The target is a VRR-NUC domain-containing protein from Sphingomonadaceae.

Target sequence: MTHGELVNKLLLAVTPFGLAWPNATGCAKVEGRMLRYGLPGSADILACVGGRMIGIEAKVGRDAWRPKQRAFADALTRAGGTYILARSTDGTGDDAVTATLEAIHGC

Starting nanobody, numbered sequentially: EVQLVESGGGLVQAGGSLRLSCAASGFTVSTNAMGWYRQAPGKQRVVVASILSSGITGYANSVKGRFTISRDNAKNTVYLQMNSLKPEDTAVYYCARFVFRDGVYDESWGQGTQVTVSS

Backbone model:
Amino acid sequence: MTHGELVNKLLLAVTPFGLAWPNATGCAKVEGRMLRYGLPGSADILACVGGRMIGIEAKVGRDAWRPKQRAFADALTRAGGTYILARSTDGTGDDAVTATLEAIHGC
Amino acid sequence: EVQLVESGGGLVQAGGSLRLSCAASGFTVSTNAMGWYRQAPGKQRVVVASILSSGITGYANSVKGRFTISRDNAKNTVYLQMNSLKPEDTAVYYCARFVFRDGVYDESWGQGTQVTVSS
């Protein structure tokens, strides 16, 4: 499955239990200049469940956990939020969804 | 057109059980995310349970271990088995369908069925 497909699957699983949205980060070319948007390393999904800030990072297969993503996870945790690394290795995303639902209910 | 019709509510003594049904039309329950919500008097409508197209289920902490969501794909119907009922479970229970496509979250609701748990 693609990363985007996993993100959508995770959003659909979490949304009934709170507020969740895809967190856009990157660079775009606008009128000949590059614009950086969003916070580099921040999670693919941001959510609020039971009043707690949650960041969900979607990983497909053996995709690496990058240094800026670890820094975001640490900062979110220090702020009282919950960071979830949602990795899928079964090609369906079901393993990642199951782990994510268990993590948000542990909050 | 999407329709969701809940049934199976009623009055039950604390500790008792009820099974709610949600007959769906206009879409296939097995290829959609489905859920049960409830709304107690004077409170917000809150999630109780969800079931994804894959069959993965999720539960609110207040009902975990007591309630079970399931579906019968041949009947296009979603169920909520409610055991060990408590007076705080008293609410109108709603069946819902959830879609998230192209950055748009969308939901469809039934009219609800009343569950009353007496002490």
């Amino acid at each position: 499955m693609t990363h985007g497909e996993l993100v959508n699957k995770l959003l659909l699983a979490v949304t009934p239990f709170g507020l969740a949205w895809p967190n856009a980060t990157g660079c775009a070319k606008v009128e000949g200049r590059m614009l950086r948007y969003g916070l580099p390393g921040s999670a693919d999904i941001l959510a609020c469940v039971g009043g707690r800030m949650i960041g969900i990072e979607a990983k497909v297969g053996r995709d690496a956990w990058r240094p800026k993503q670890r820094a975001f996870a640490d900062a979110l945790t220090r702020a009282g939020g919950t960071y979830i690394l949602a990795r899928s290795t079964d090609g369906t995303g079901d393993d990642a969804v199951t782990a994510t639902l268990e993590a948000i209910h542990g909050c | 057109e999407v329709q969701l019709v809940e049934s199976g509510g009623g009055l039950v003594q604390a500790g008792g059980s009820l099974r709610l049904s949600c007959a769906a039309s206009g879409f296939t329950v097995s290829t959609n995310a489905m859920g049960w919500y409830r709304q107690a008097p004077g409170k917000q409508r809150v999630v109780v349970a969800s079931i994804l197209s894959s069959g993965i289920t999720g539960y609110a902490n207040s009902v975990k271990g007591r309630f079970t969501i399931s579906r019968d794909n041949a009947k296009n119907t979603v169920y909520l088995q409610m055991n060990s009922l408590k007076p705080e479970d008293t609410a109108v229970y709603y069946c819902a369908r959830f879609v998230f496509r192209d950055g748009v979250y969308d939901e469809s609701w039934g009219q609800g069925t009343q569950v009353t748990v007496s002490s």

All structures and binding changes here come from computation, not measurement.

The first step pairs Phe98Tyr with Val99Glu in the nanobody's CDR3, and is predicted to bind more weakly. Phe98 rests on target Pro16, while Val99 only grazes target Leu12. The variant cannot be placed reliably, so contacts don't explain the loss, and the starting sequence remains the working design.

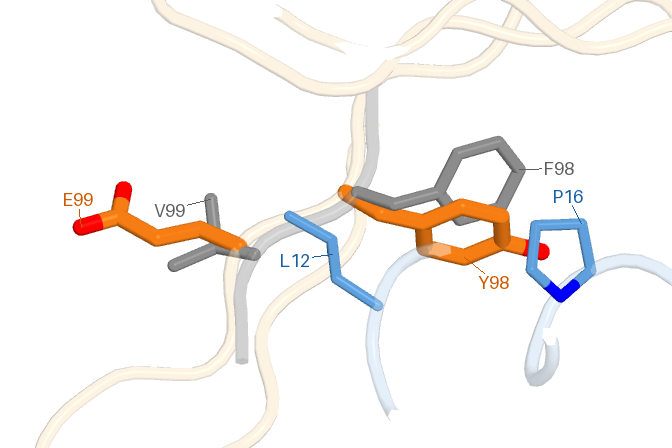
Phe98Tyr and Val99Glu overlaid on the earlier pose, with old side chains gray, new ones orange, and target Leu12 and Pro16 blue. Here and below, any dashes link polar atoms that lie close in one sampled model; the description keeps to bonds found in a majority of the models.

Ala33Ser, Ser54Phe, Gly58Ser and Tyr105Trp together are inferior by the score. Binder Ala33 sits against target Leu12, binder Tyr105 meets target Thr15, and the other two make only glancing contact. Every replacement is larger, so crowding is possible, but there is no dependable pose to check.

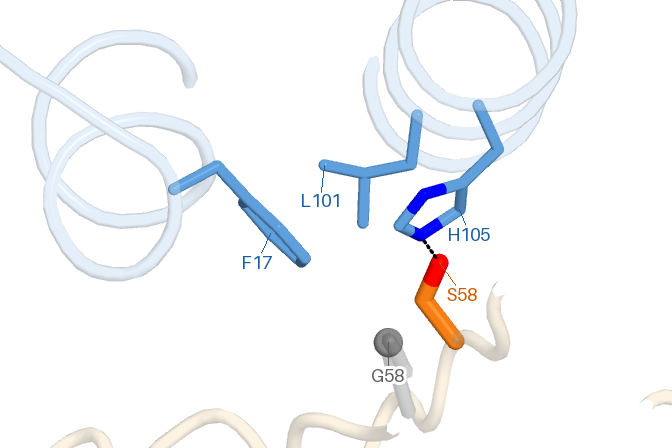
Gly58Ser beside target Phe17, Leu101 and His105.

Combining Ser54Asp, Phe98Tyr, Phe100Trp and Gly103Tyr is predicted to give much tighter binding. In CDR2, Asp54 forms a salt bridge with target Lys9, despite lying near the like charge of target Asp94. Tyr98 stays on target Pro16 and now also meets target Leu12, hydrogen bonding to its backbone as a phenylalanine side chain cannot.

Trp100 keeps the old ring's contacts with target Leu11, Leu12 and Pro22, reaches target Trp21, and hydrogen bonds to target Thr15. An indole suits this patch, offering a broad nonpolar face and an NH donor. Tyr103 leans on target Pro22, where glycine had no steady contact.

Elsewhere, binder Leu52 gains target Lys9 and Leu12, while binder Tyr37 loses its hydrogen bond to target Pro16 and binder Ser50 leaves target Phe17. The four mutations share the credit, and all enter the working design.

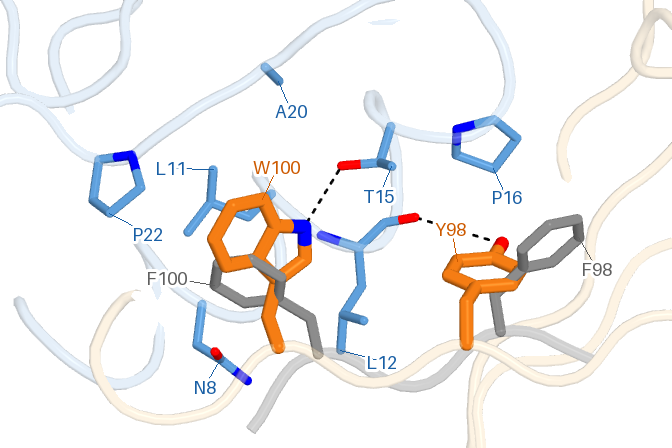
Phe100Trp and Phe98Tyr among target Leu11, Leu12, Thr15, Pro16 and Pro22.

Leu52Tyr with Tyr103Met is predicted to be strongly deleterious. Leu52 fits against the target helix at Lys9, Leu12 and Ala13, and Tyr103 covers target Pro22. A rigid ring may fit that helix poorly, though the new binding geometry is uncertain.

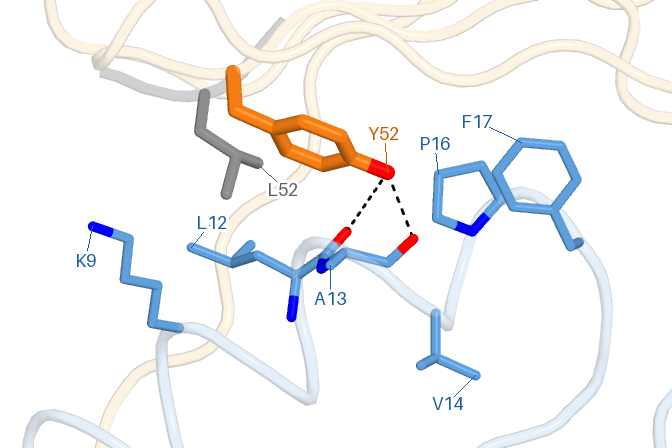
Leu52Tyr near target Lys9, Leu12 and Ala13.

With the reversions Tyr98Phe, Trp100Phe and Tyr103Gly, the nanobody is predicted to bind far more weakly. No trustworthy pose emerges, but the side chains that hydrogen bond to target Leu12 and Thr15 are gone, as is a ring on target Pro22. Binder Asp54 is still present, so it apparently cannot sustain the gain alone.

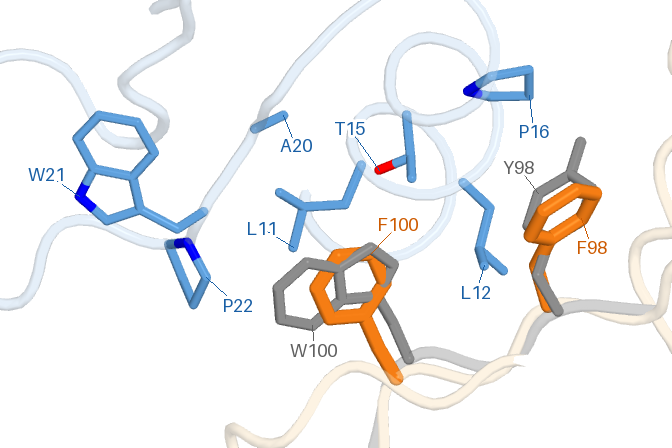
Trp100Phe and Tyr98Phe with target Leu12, Thr15, Pro16, Trp21 and Pro22.

Next come Ala33Thr and Leu52Phe, far inferior by the score. Both original residues touch target Leu12, so added bulk may crowd the same stretch of helix. The variant's placement is too uncertain to confirm that.

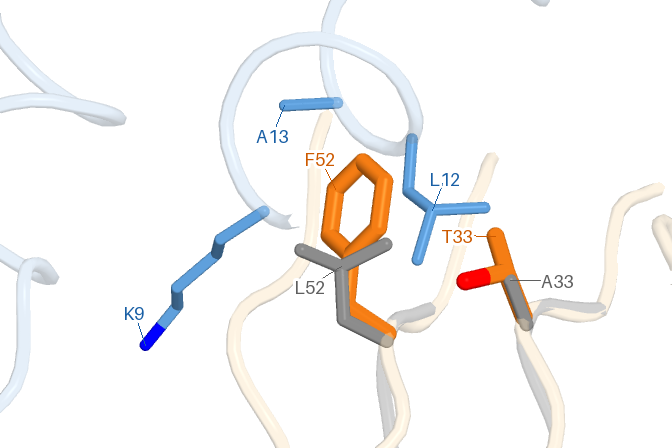
Leu52Phe and Ala33Thr overlaid on the earlier pose, by target Lys9, Leu12 and Ala13.

Ile56Leu plus Trp100Phe is predicted to be deleterious. Leu56 lies against target Asp94 and Val97 just as isoleucine does. Phe100 contacts target Ala20, Trp21 and Pro22, but gives up target Leu11, Leu12 and the hydrogen bond to Thr15. That makes the smaller ring the likelier cause, although neither mutation is tested alone.

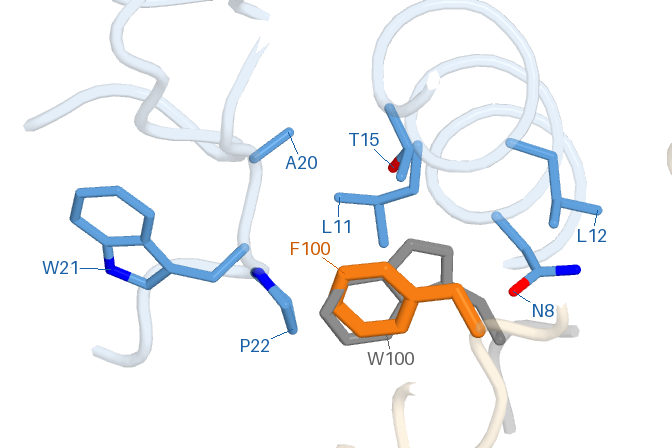
Trp100Phe among target Leu11, Leu12, Thr15, Ala20, Trp21 and Pro22.

A variant carrying Ser50Pro, Tyr98Arg, Trp100Tyr and Tyr105Phe is predicted to bind much more weakly. It alters three aromatics around target Thr15 and Pro16, putting a charge in place of one, and proline may strain the binder's backbone. Without a credible pose, these effects can't be separated.

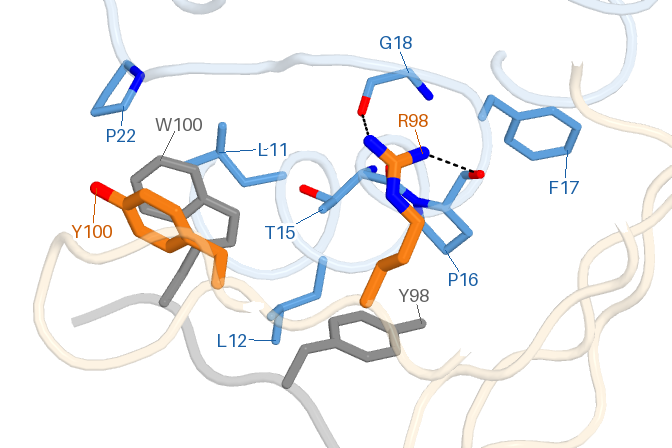
Trp100Tyr and Tyr98Arg near target Leu12, Thr15, Pro16 and Pro22.

By the score, Ser50Glu, Leu52Phe, Ile56Leu and Tyr98Leu make a greatly inferior combination. The new contacts are unresolved, but leucine cannot supply Tyr98's hydrogen bond to target Leu12, and binder position 52 again receives a bulky ring beside the helix.

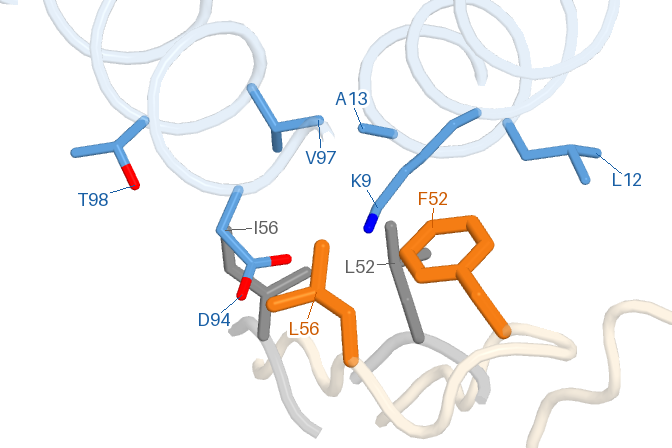
Ile56Leu and Leu52Phe with target Lys9, Leu12, Ala13, Asp94 and Val97.

Asn32Ser, Ile56Ser, Tyr98Phe and Trp100Phe are predicted to be highly deleterious as a set. Asn32 has no lasting contact, so the loss more plausibly reflects the smaller side chain facing target Val97 and the two missing CDR3 hydrogen bond donors. The complex is not modelled with confidence.

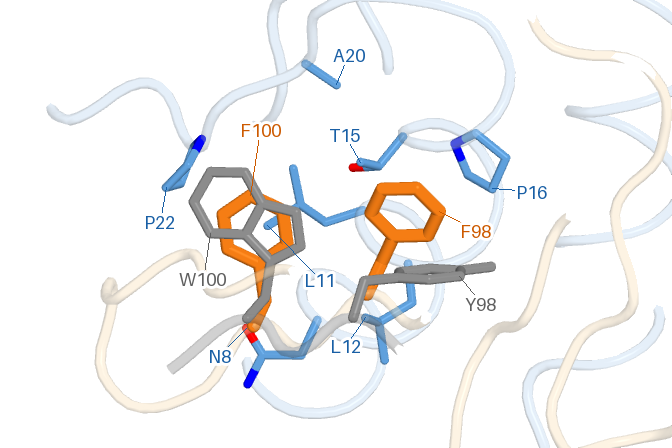
Trp100Phe and Tyr98Phe beside target Leu11, Leu12, Thr15 and Pro16.

Much weaker binding is predicted for Gly58Ala, Trp100Phe and Tyr103Gly. Gly58 skims target Phe17 and Leu101, and both CDR3 rings rest on target Pro22. There is no reliable new pose, but every step that replaces Trp100 has lost ground, which suggests the indole matters. The working design is still the one from the third step.

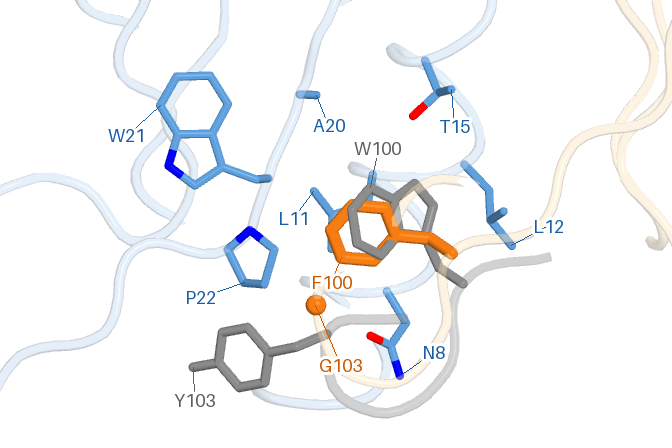
Trp100Phe and Tyr103Gly near target Leu12, Thr15, Trp21 and Pro22.

Ser50Glu, Ile56Leu and Val99Glu are predicted to be beneficial, and all three join the working design. Binder position 50 shifts from target Pro16 to Ala13, Leu56 keeps target Asp94 and Val97, and Glu99 merely brushes target Leu12, as valine did. Tyr98 even loses its hydrogen bond, so the contacts don't account for this gain.

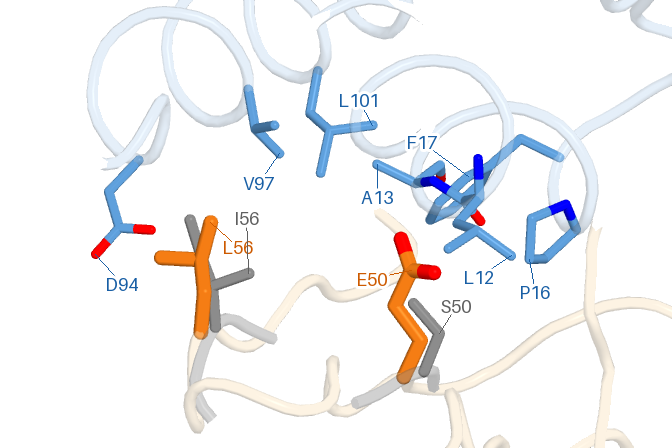
Ile56Leu and Ser50Glu with target Ala13, Pro16, Asp94 and Val97.

After Glu50Ile and Tyr103Gly, the nanobody is predicted to bind more tightly. Ile50 reaches target Pro16 and Phe17 as well as Ala13, a nonpolar patch that should suit a branched hydrocarbon better than a carboxylate. Binder Tyr98 regains its hydrogen bond to target Leu12, while binder Leu52 slips off target Ala13. Gly103 hardly reaches target Pro22, so the ring there seems dispensable in this setting. Both mutations are carried forward.

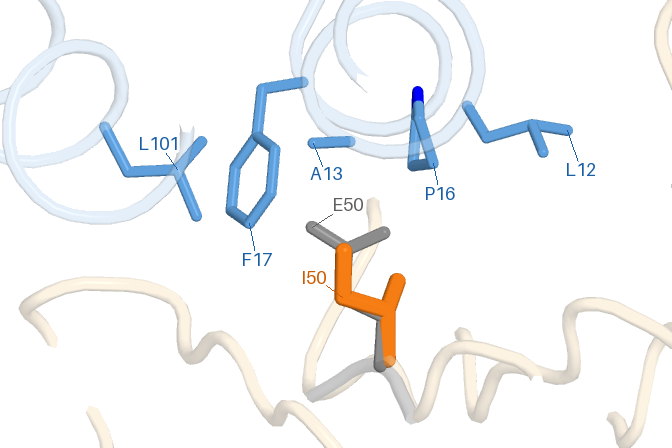
Glu50Ile beside target Ala13, Pro16 and Phe17.

The pair Leu52Tyr and Leu56Phe is far inferior by the score. Leu52 lies on target Lys9 and Leu12, and Leu56 on target Asp94 and Val97, but the rings replacing them can't be placed with certainty. Every variant with an aromatic at binder position 52 has fared badly, though always alongside other mutations.

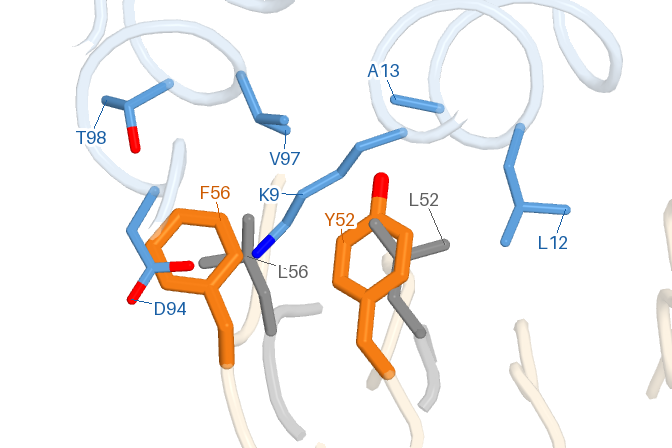
Leu52Tyr and Leu56Phe near target Lys9, Leu12, Asp94 and Val97.

Leu56Asp with Glu99Trp is predicted to be severely deleterious. Aspartate would swap a nonpolar contact on target Val97 for a negative charge beside target Asp94, while tryptophan adds bulk where Glu99 scarcely meets the target. Repulsion is a reasonable guess, with no firm pose to support it.

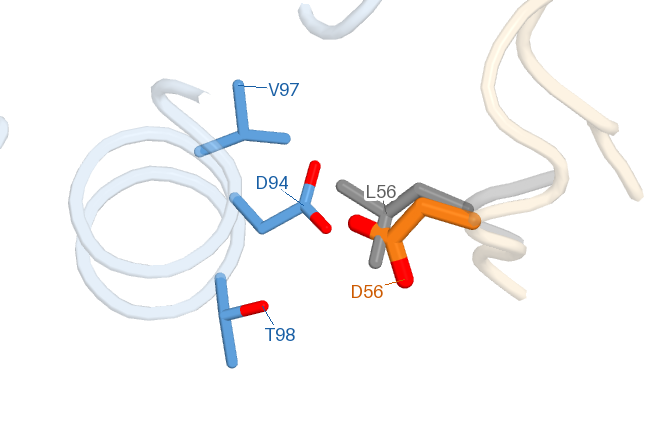
Leu56Asp overlaid on the earlier pose, by target Asp94, Val97 and Thr98.

Introducing Ile50Ser, Glu99Leu and Asp102Gly gives a variant predicted to bind far more weakly. Ser50 keeps target Phe17 and hydrogen bonds to target His105, but loses target Ala13 and Pro16, although binder Leu52 recovers the alanine. Neither Leu99 nor Gly102 holds a steady contact. Lost nonpolar packing at position 50 is the visible explanation, though removing two negative charges could also matter.

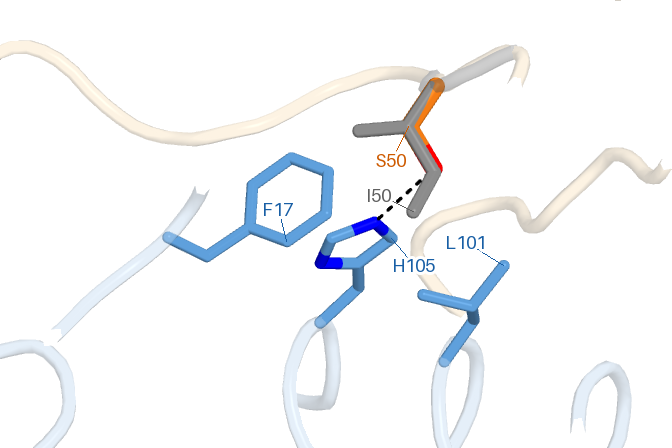
Ile50Ser with the old binder overlaid on the new pose, near target Phe17, Leu101 and His105.

Asp54Ser, Tyr59Ile, Tyr98Phe and Gly103Ser come out inferior by the score. Ser54 trades the salt bridge with target Lys9 for a hydrogen bond to target Asp94, and Ile59 loses the backbone hydrogen bond to target His105. Phe98 still sits on target Leu12 and Pro16 but lacks tyrosine's hydrogen bond, while Ser103 remains peripheral. The three lost polar interactions probably outweigh the one gained.

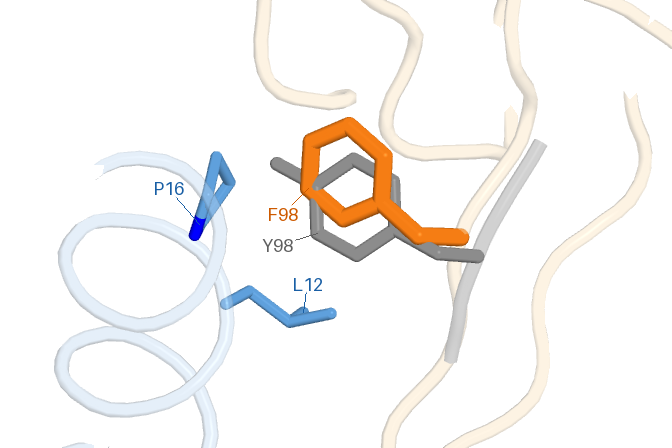
Tyr98Phe beside target Leu12 and Pro16.

The best design overall is the working design from the Glu50Ile and Tyr103Gly step. Relative to the start it carries Ser50Ile, Ser54Asp, Ile56Leu, Phe98Tyr, Val99Glu and Phe100Trp, and it is predicted to bind much more tightly, with a confidently modelled interface.

Final sequence: EVQLVESGGGLVQAGGSLRLSCAASGFTVSTNAMGWYRQAPGKQRVVVAIILSDGLTGYANSVKGRFTISRDNAKNTVYLQMNSLKPEDTAVYYCARYEWRDGVYDESWGQGTQVTVSS

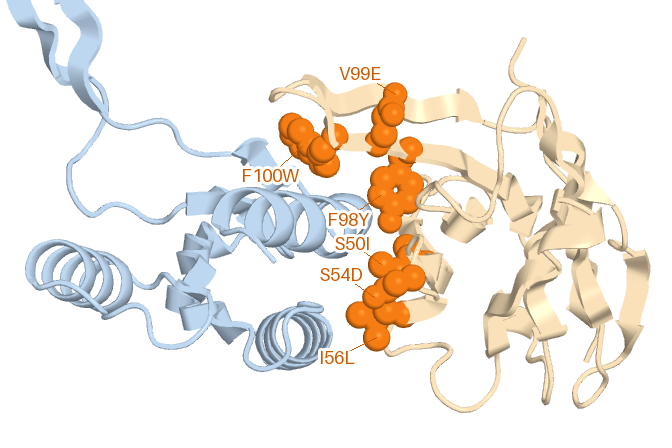
The final complex, with the target pale blue, the binder pale orange and the side chains that differ from the start as orange spheres.

The predictions favor a binder that covers the target's nonpolar surface from Leu11 to Pro22, using aromatics that also donate hydrogen bonds: Trp100 to target Thr15, and Tyr98 to the backbone of target Leu12. In CDR2 they favor aliphatic side chains, with Ile50 on target Ala13, Pro16 and Phe17, Leu52 on target Lys9 and Leu12, and leucine or isoleucine at 56 on target Val97. Asp54 adds a charge complementary to target Lys9. Binder Tyr37, Val47, Tyr59, Asn61 and Tyr105 complete the interface, while binder position 103 can stay glycine.

They disfavor rings at binder position 52, smaller aromatics at 100, losing the hydroxyl at 98, and small polar or acidic residues at 56. Since every step changes several residues, these preferences are inferred from combinations.